# A minibinder against a Jannaschia dephospho-CoA kinase/protein folding accessory domain-containing protein

Target sequence: MSDDGLGQAPGRVDLMPHDPRWARAFETETRRLAKVMPPEAWLHHIGSASVPDLAAKPILDLALVARPEHHAALSVGLERSGYAARGERSGLLFIKTRNGRRTHNLHVYSPDAPELGEQIAFRDRLRADRTLRDAYAALKTDLARRVPRGDYAEAKGPIIRAALGR

Starting binder sequence: SNSELDNKIFSIEELIEIADEAFSLLRSGDFDSLAELIKKYGKNRAAAIMIYAGINGIEPEEVLKYI

Predicted starting complex, target first:
């Protein structure tokens, strides 16, 4: 049984204190993915779990950078490696679950995608800037507290209407 | 803290503008202004949802159902 501290139940917003096992989980996943990596591809650890001292969902966000001509074959290799394609509107997203809990989000980018550079720059600034990091952590913590467990979808309508001040 | 903004009821148009501002500040790397935007609006639930959407590249229309 892997003890990497990853796993989020569907429909929950659980923020955990930063867990140093997450960086090791990224390194482990990089090694697992080596056999499916196309030429000149590489991986970044992105998202809040890649930032020490920042509370985050216990889900590893990976950015896999690969030239577009390799994306179809990469998708096949990722599926053979335990990922499921999600076909999201923001590009190629693959997810991995373990015991019904999401553990990995893998985003595939082309090398020149501006979203990639933006995510890396934000990660780097959060790593270096305690003021931004604390502000972002407070934002996420306040949002997580306002989402009821278990009744997430049913409880939102009245709260959303009140917030909009119809 | 700015308690008037914390409890303000924003129009949908204002909420979309807040999300677009957060997105633009992130894309331009203006993280000092982004921190100030979070400080200014982050205690307002609807605005906080929109700032979160902008930072994470989520279309504002997709999160209106959570407002």
């Amino acid at each position: 049984m892997s003890d990497d501290g990853l796993g989020q139940a569907p429909g929950r917003v659980d923020l955990m204190p930063h867990d140093p096992r997450w960086a090791r989980a990224f390194e482990t996943e990089t090694r697992r993915l080596a056999k499916v990596m196309p030429p000149e591809a590489w991986l970044h650890h992105i998202g809040s779990a890649s930032v020490p001292d920042l509370a985050a969902k216990p889900i590893l966000d990976l950015a896999l950078v690969a030239r577009p001509e390799h994306h179809a074959a990469l998708s096949v290799g990722l599926e053979r490696s335990g990922y499921a394609a999600r076909g999201e509107r923001s590009g190629l997203l693959f997810i991995k679950t373990r015991n019904g809990r999401r553990t990995h989000n893998l985003h595939v980018y082309s090398p020149d995608a501006p979203e990639l550079g933006e995510q890396i720059a934000f990660r780097d600034r959060l790593r270096a800037d305690r003021t931004l990091r604390d502000a972002y952590a407070a934002l996420k913590t306040d949002l997580a507290r306002r989402v009821p467990r278990g009744d997430y979808a049913e409880a939102k309508g009245p709260i959303i209407r009140a917030a909009l001040g119809r | 803290s700015n308690s008037e903004l914390d409890n303000k009821i924003f129009s949908i148009e204002e909420l979309i503008e807040i999300a677009d501002e957060a997105f633009s500040l992130l894309r331009s790397g203006d993280f000092d202004s982004l921190a100030e935007l979070i400080k200014k609006y982050g205690k307002n639930r609807a605005a906080a949802i929109m700032i979160y959407a902008g930072i994470n590249g989520i279309e504002p229309e997709e999160v209106l159902k959570y407002i």

## The site

The target is a dephospho-CoA kinase/protein folding accessory domain-containing protein from Jannaschia, and the sequence shown may be a single domain of it. The binder has 67 residues. All structures and binding changes described here are computed, not measured.

The starting binder lies across a largely helical surface. Its Leu26, Phe31, Ala35, Ile38, Ile51, Tyr52 and Ile55 cover a hydrophobic stretch that includes target Phe122, Leu132, Tyr136, Leu139 and Leu143. Binder Arg27, Asp32 and Glu62 form salt bridges with target Glu118, Arg125 and Arg89, respectively. Each variant is built on and compared with the baseline, the best design up to that point. Substitutions always refer to the binder.

## The helical face

Variant 1 combines Arg27Asn, Ala48Phe and Tyr52Leu, and the predicted verdict is greatly reduced binding. No reliable bound structure emerges. In the baseline, binder Arg27 in helix 2 pairs with target Glu118, while in helix 4 Ala48 rests on target Leu143 and Tyr52 spans target Tyr136, Lys140 and Leu143. Asparagine lacks the charge, phenylalanine may crowd the space alanine fills, and leucine offers less surface than tyrosine. Any of these could be responsible, and the starting design is kept.

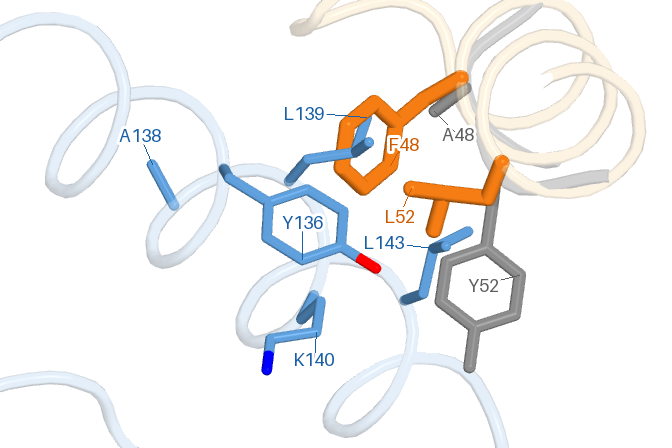
Tyr52Leu and Ala48Phe laid onto the earlier pose near target Tyr136, Leu139, Lys140 and Leu143, with old side chains gray, new ones orange and target residues blue. Throughout, dashed lines are the polar contacts of just the one model drawn; only those that persist from model to model count as bonds in the text.

With Phe31Tyr, Arg45Tyr and Tyr66His in place, variant 2 is predicted to engage the target far worse than the baseline. Its placement is also uncertain. Before substitution, binder Phe31 in helix 3 sits against target Ala121, Phe122, Arg125 and Leu132, Arg45 in helix 4 meets target Arg146, and Tyr66 in helix 5 grazes target Lys156 and Ile160. A hydroxyl at position 31 might be hard to accommodate in such enclosed surroundings, but the three effects cannot be separated. None is kept.

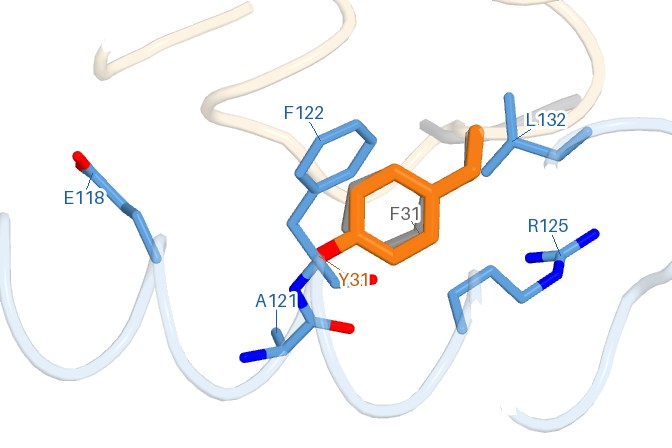
Phe31Tyr laid onto the earlier pose beside target Ala121, Phe122, Arg125 and Leu132.

## The C-terminal segment and adjoining helices

In variant 3, grafting Leu64Glu, Lys65Phe and Ile67Leu onto the baseline greatly improves its predicted grip on the target. None of the original residues, at the end of helix 5 and in the tail, makes a consistent contact. The pose now shifts, and binder Glu64 lies against target Arg149. Phe65 packs against target Arg86, Ile95 and Arg102, with backbone hydrogen bonds to Lys57 and Arg102. Leu67 settles among target Val13, Lys140, Leu143 and Ala144.

An aromatic ring can lie along arginine side chains, where the former lysine would meet like charges, and leucine suits its mostly aliphatic neighbors. Elsewhere, binder Ile16, Ile49 and Tyr52 gain contacts with target Ala163, Tyr152 and Leu139, respectively. The gain plausibly reflects a larger interface, although this variant cannot apportion the credit. All three substitutions enter the baseline.

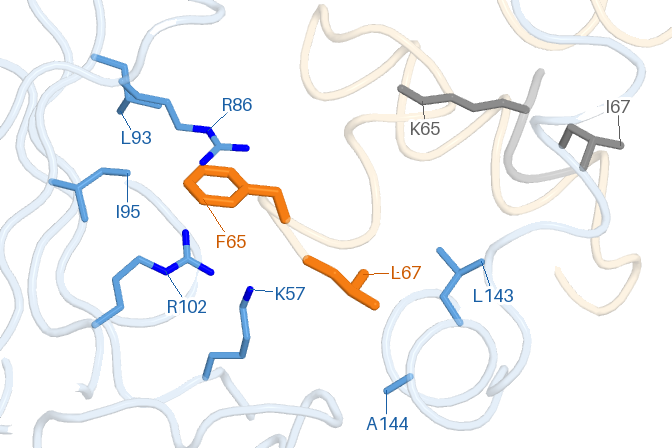
Ile67Leu and Lys65Phe, with the old binder laid onto the new pose, near target Arg86, Ile95, Arg102, Leu143 and Ala144.

The Ile55Trp substitution in variant 4 severely compromises predicted affinity. Binder Ile55 in helix 4 fits against target Phe122 and Tyr136, whereas the tryptophan variant has no dependable pose. Both side chains are hydrophobic, so the likely difficulty is the size and shape of the indole ring. Isoleucine is retained.

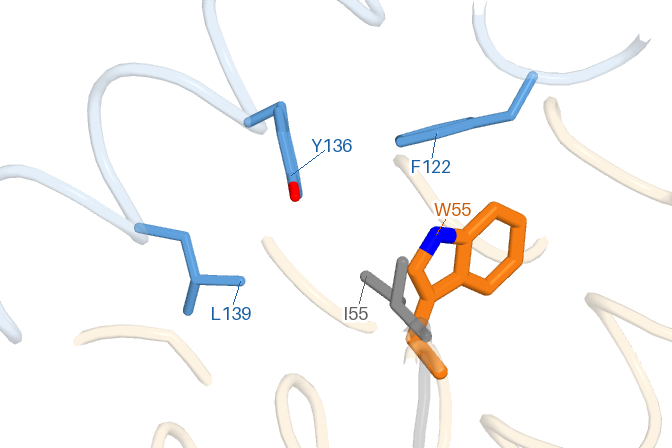
Ile55Trp beside target Phe122, Tyr136 and Leu139.

For Tyr66Glu, variant 5, essentially no effect on affinity is expected. In the current pose, binder Tyr66 hydrogen-bonds to target Arg89 and rests on Leu93, while glutamate only brushes Lys57. The neighboring binder Phe65 gives up target Arg86 and Arg102 but reaches Arg149, and binder Arg45 gains target Leu143. These exchanges may offset one another, suggesting that this end of the binder has more than one workable arrangement. Tyr66 stays.

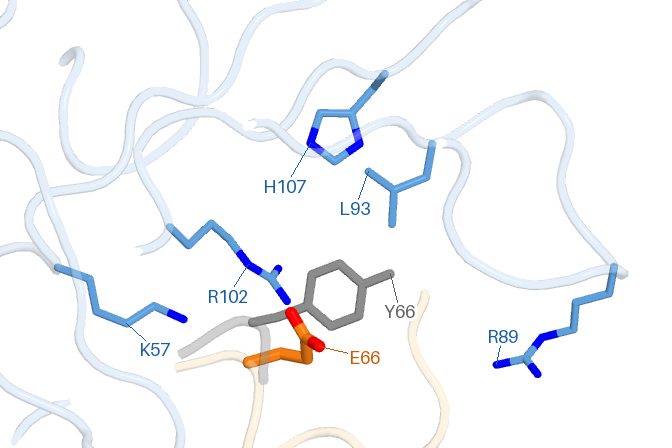
Tyr66Glu near target Lys57, Arg89, Leu93, Arg102 and His107.

With Phe31Pro, Glu64Pro and Leu67Glu in place, modelled binding of variant 6 is much weaker than for the baseline. The complex cannot be predicted with confidence. The substitutions remove the ring that covers target Phe122 and Leu132, the glutamate beside target Arg149, and the leucine that meets target Val13 and Leu143. Both prolines fall in helices, which they may distort, and glutamate is a poor match for an aliphatic patch. The set is discarded with no single cause identified.

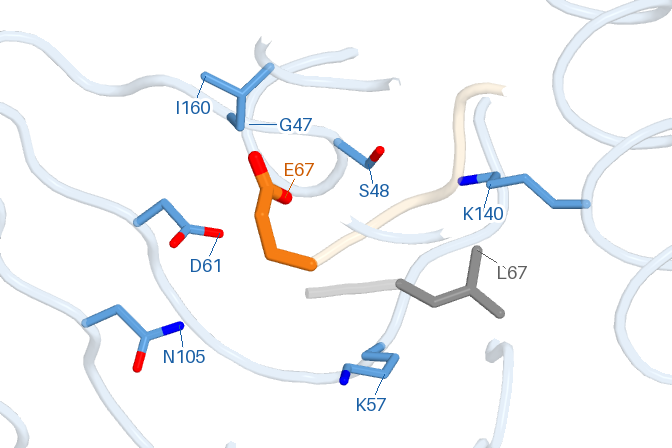
Leu67Glu with target residues including Ser48, Lys57, Asp61, Lys140 and Ile160.

The computed verdict on Glu64His, variant 7, is roughly unchanged binding. Binder residue 64 trades its packing against target Arg149 for a backbone hydrogen bond to Lys57, and binder Pro60 loses contact with target Ile160. A negative charge therefore appears dispensable here, at least when another polar residue replaces it. The baseline keeps Glu64.

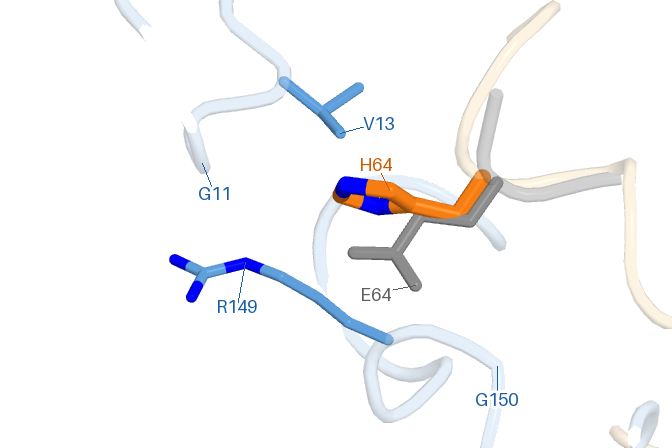
Glu64His near target Gly11, Val13, Arg149 and Gly150.

## The edges of the interface

With Phe10Tyr, Arg27Ile and Leu34Ala in place, variant 8 is expected to engage the target far less well than the baseline. No trustworthy pose is obtained. In the baseline, binder Phe10, in a loop, forms a backbone hydrogen bond with target Lys156, Arg27 pairs with target Glu118, and Leu34 in helix 3 lightly touches target Phe122. Tyrosine could keep the backbone bond, but isoleucine cannot form the salt bridge, and alanine may leave a gap in the binder's own packing. These explanations remain untested, and all three substitutions are dropped.

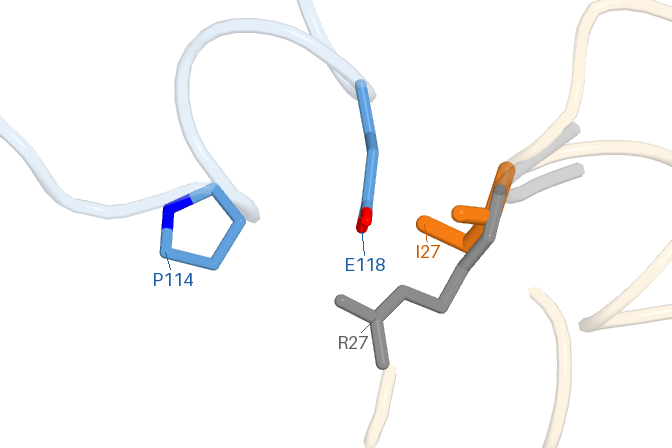
Arg27Ile laid onto the earlier pose beside target Pro114 and Glu118.

Introducing Ile16Leu, Glu59Asp and Glu64Ile into the baseline, as variant 9, greatly loosens its predicted grip. Binder Ile16 in helix 2, Glu59 in a loop and Glu64 originally meet target Ala163, Arg161 and Arg149, respectively, and none of their replacements holds a stable contact. The pose moves, and binder Ile38, Ile49 and Pro60 separate from target Leu139, Tyr152 and Ile160. The first two substitutions alter shape or reach, while the third exchanges a polar side chain for a hydrophobic one. None is carried forward.

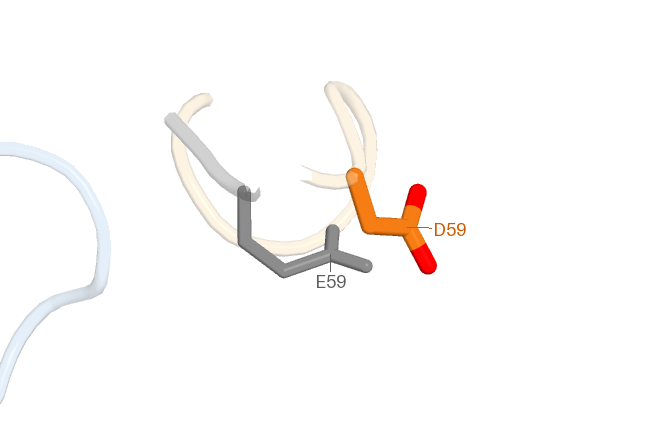
Glu59Asp, with the old binder laid onto the new pose and no target residue close enough to be drawn.

The Glu64Leu substitution alone, variant 10, sharply lowers predicted affinity. It restores the starting residue, which fails to keep the contact with target Arg149. The binder shifts, with Ile16 leaving target Ala163 and both Ile38 and Tyr52 leaving target Leu139. This reversal shows that Glu64, which is retained, matters to the modelled gain in variant 3. Since histidine is tolerated and isoleucine appears in another poor variant, the position seems to prefer a polar side chain, perhaps because its surroundings are charged.

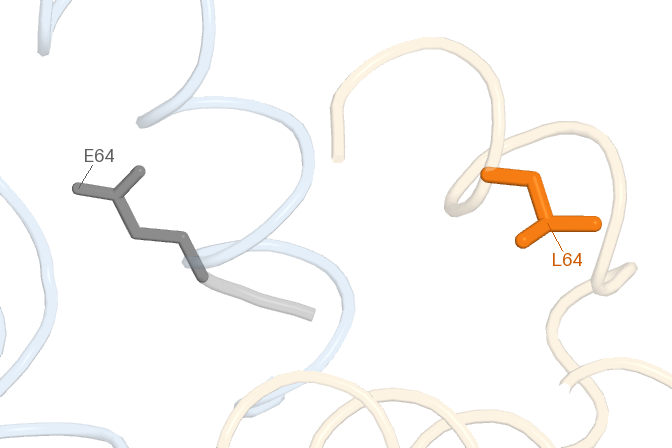
Glu64Leu, with the old binder laid onto the new pose and no target residue within drawing range.

## Residues around target Leu143

For Arg27Ile, Arg45Lys and Leu67Phe together, variant 11, the expected effect on affinity is strongly detrimental. The bound arrangement is left unresolved. Binder Arg27 again loses the charge that pairs with target Glu118. Arg45 only skims target Leu143 and Pro148 in the baseline, and lysine preserves its charge. Phenylalanine may be too bulky for the space Leu67 occupies between target Val13 and Leu143. Every replacement of Arg27 accompanies a large predicted loss, but always with other substitutions, so its role is only suggested. The baseline stands.

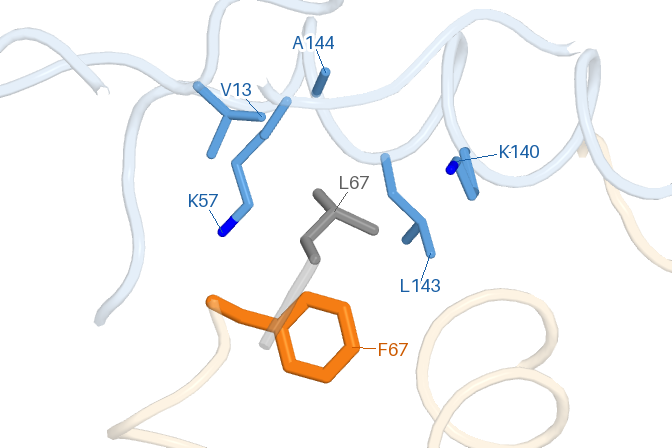
Leu67Phe laid onto the earlier pose among target Val13, Lys57, Lys140, Leu143 and Ala144.

With Ile49Met in place, predicted binding of variant 12 is about the same as for the baseline. Binder Ile49 in helix 4 packs against target Tyr152, whereas the more flexible methionine makes only glancing contact with Leu143 and Ala153. Binder Gly57 gains a backbone hydrogen bond to target Arg166, and Tyr66 leaves target Leu93. The Tyr152 contact thus seems replaceable, but the substitution is not adopted.

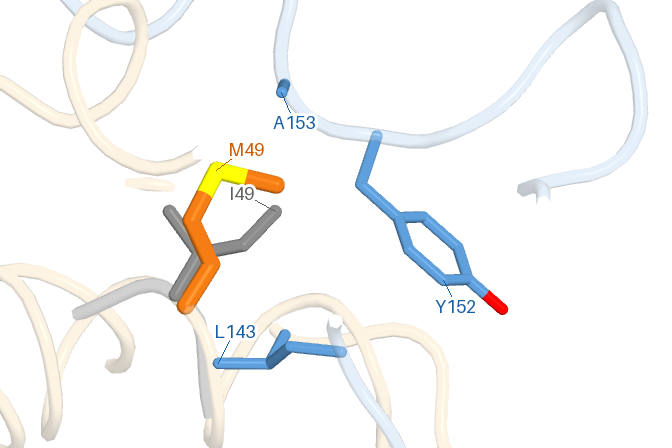
Ile49Met near target Leu143, Tyr152 and Ala153.

The modelled verdict on Leu67Val, variant 13, is essentially unchanged binding. The shorter side chain still meets target Lys140 and Leu143 but no longer reaches Val13 or Ala144, and binder Arg45 gains packing against target Leu143. A smaller aliphatic residue apparently covers enough of this patch. Leu67 remains in the baseline.

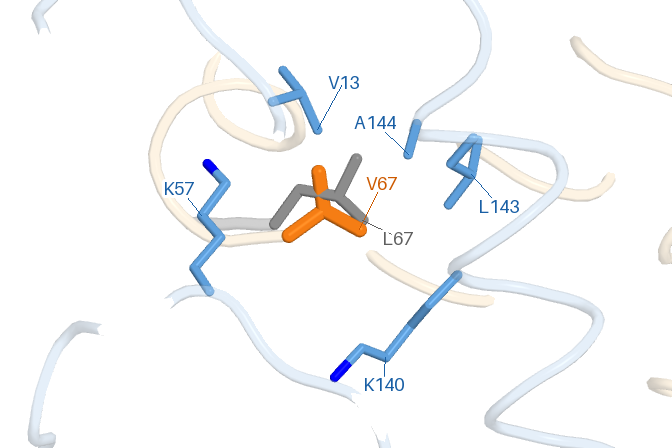
Leu67Val among target Val13, Lys57, Lys140, Leu143 and Ala144.

## The helical bundle and its periphery

With Phe23Lys in place, variant 14 is predicted to engage the target better than the baseline. Neither side chain at this helix 2 position makes a persistent target contact, and the only other difference is that binder Pro60 leaves target Ile160. The contacts do not explain the improvement. An indirect effect through the binder's surface or fold is possible. Lys23 joins the baseline.

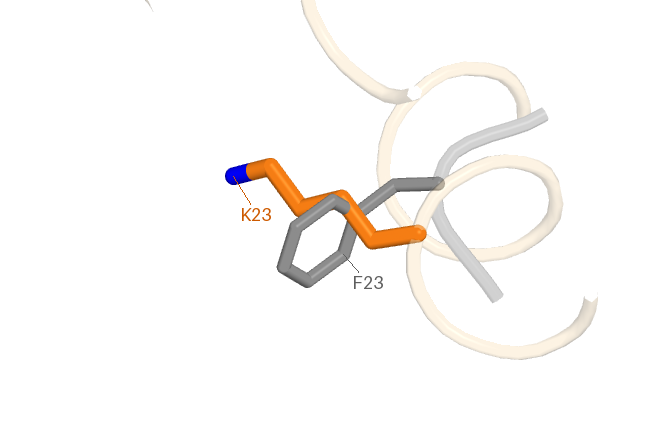
Phe23Lys, with no target residue near enough to be drawn.

In variant 15, grafting Phe31Tyr, Lys43His and Ile55Phe onto the baseline greatly weakens its computed grip. Binder Tyr31 keeps target Phe122, Arg125 and Leu132 but loses Ala121. His43, in a loop, hydrogen-bonds to target Asp142, which lysine only grazes. Phe55 still meets target Phe122 and Tyr136 but lacks the backbone hydrogen bond that Ile55 makes to Gln119. Binder Leu26, Asn56 and Leu67 also lose their links to target Glu118, Tyr136 and Ala144, respectively. Added bulk at positions 31 and 55 may pry the surfaces apart, consistent with the Ile55Trp result, though no substitution is isolated. All three are dropped.

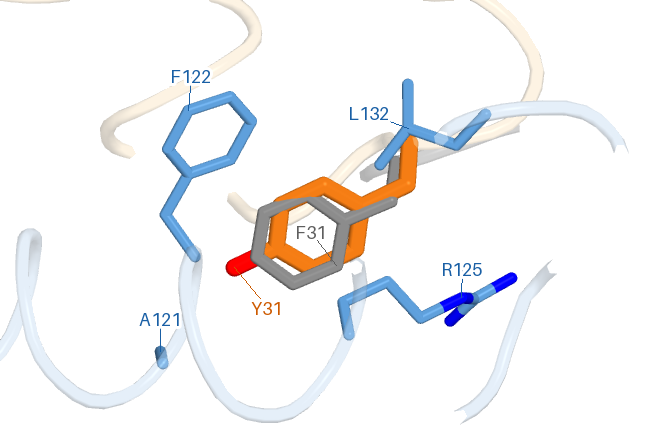
Phe31Tyr beside target Ala121, Phe122, Arg125 and Leu132.

The Glu61Tyr substitution in variant 16 leaves predicted affinity about where it was. Binder Glu61 in helix 5 makes only marginal contact with target Lys156, and tyrosine is similarly loose against Glu88 and Ile160. Binder Gly57 gains a backbone hydrogen bond to target Arg89 without evident benefit. The position appears peripheral, and Glu61 is kept.

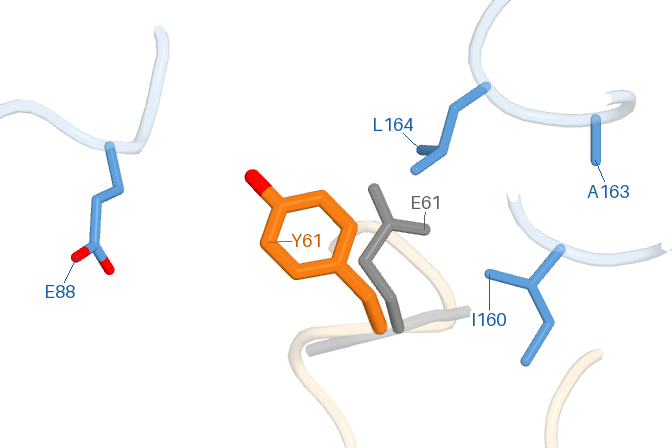
Glu61Tyr near target Glu88, Ile160, Ala163 and Leu164.

## The resulting interface

The best design is variant 14, which carries Phe23Lys, Leu64Glu, Lys65Phe and Ile67Leu. It is predicted to bind far better than the starting design, and its interface is modelled with confidence.

Final binder sequence: SNSELDNKIFSIEELIEIADEAKSLLRSGDFDSLAELIKKYGKNRAAAIMIYAGINGIEPEEVEFYL

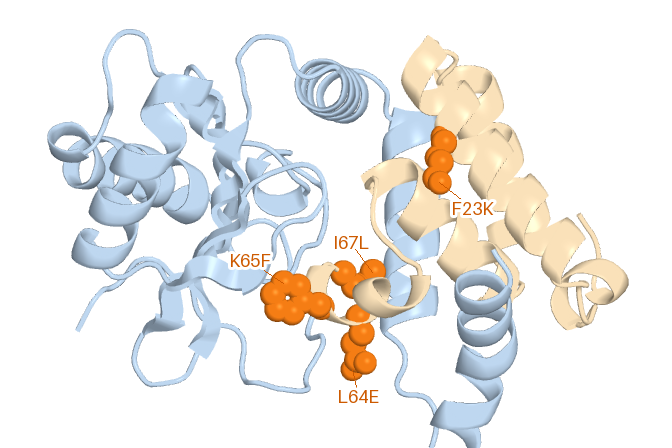
The whole final complex, with the target pale blue, the binder pale orange and the side chains that differ from the start as orange spheres.

The predictions favor close hydrophobic coverage of target Phe122, Leu132, Tyr136, Leu139 and Leu143, supplied by binder Leu26, Phe31, Leu34, Ala35, Ile38, Ala48, Tyr52 and Ile55. Around this core, the favored design pairs its Arg27 with target Glu118, and its Asp32, Glu59 and Glu62 with target Arg125, Arg166 and Arg89. At the C-terminal end, the predictions favor a polar residue at binder position 64, phenylalanine at 65 against the target's strands, and leucine or valine at 67. Lysine is preferred to phenylalanine at 23, while positions 49, 61 and 66 each tolerate the single substitution tested alone.

The clearest things to avoid are tryptophan at binder position 55 and leucine at 64, each of which causes a large predicted loss by itself. Combined variants argue more tentatively against replacing Arg27 or Phe31, placing proline in the helices, or putting a charged or bulky residue at 67.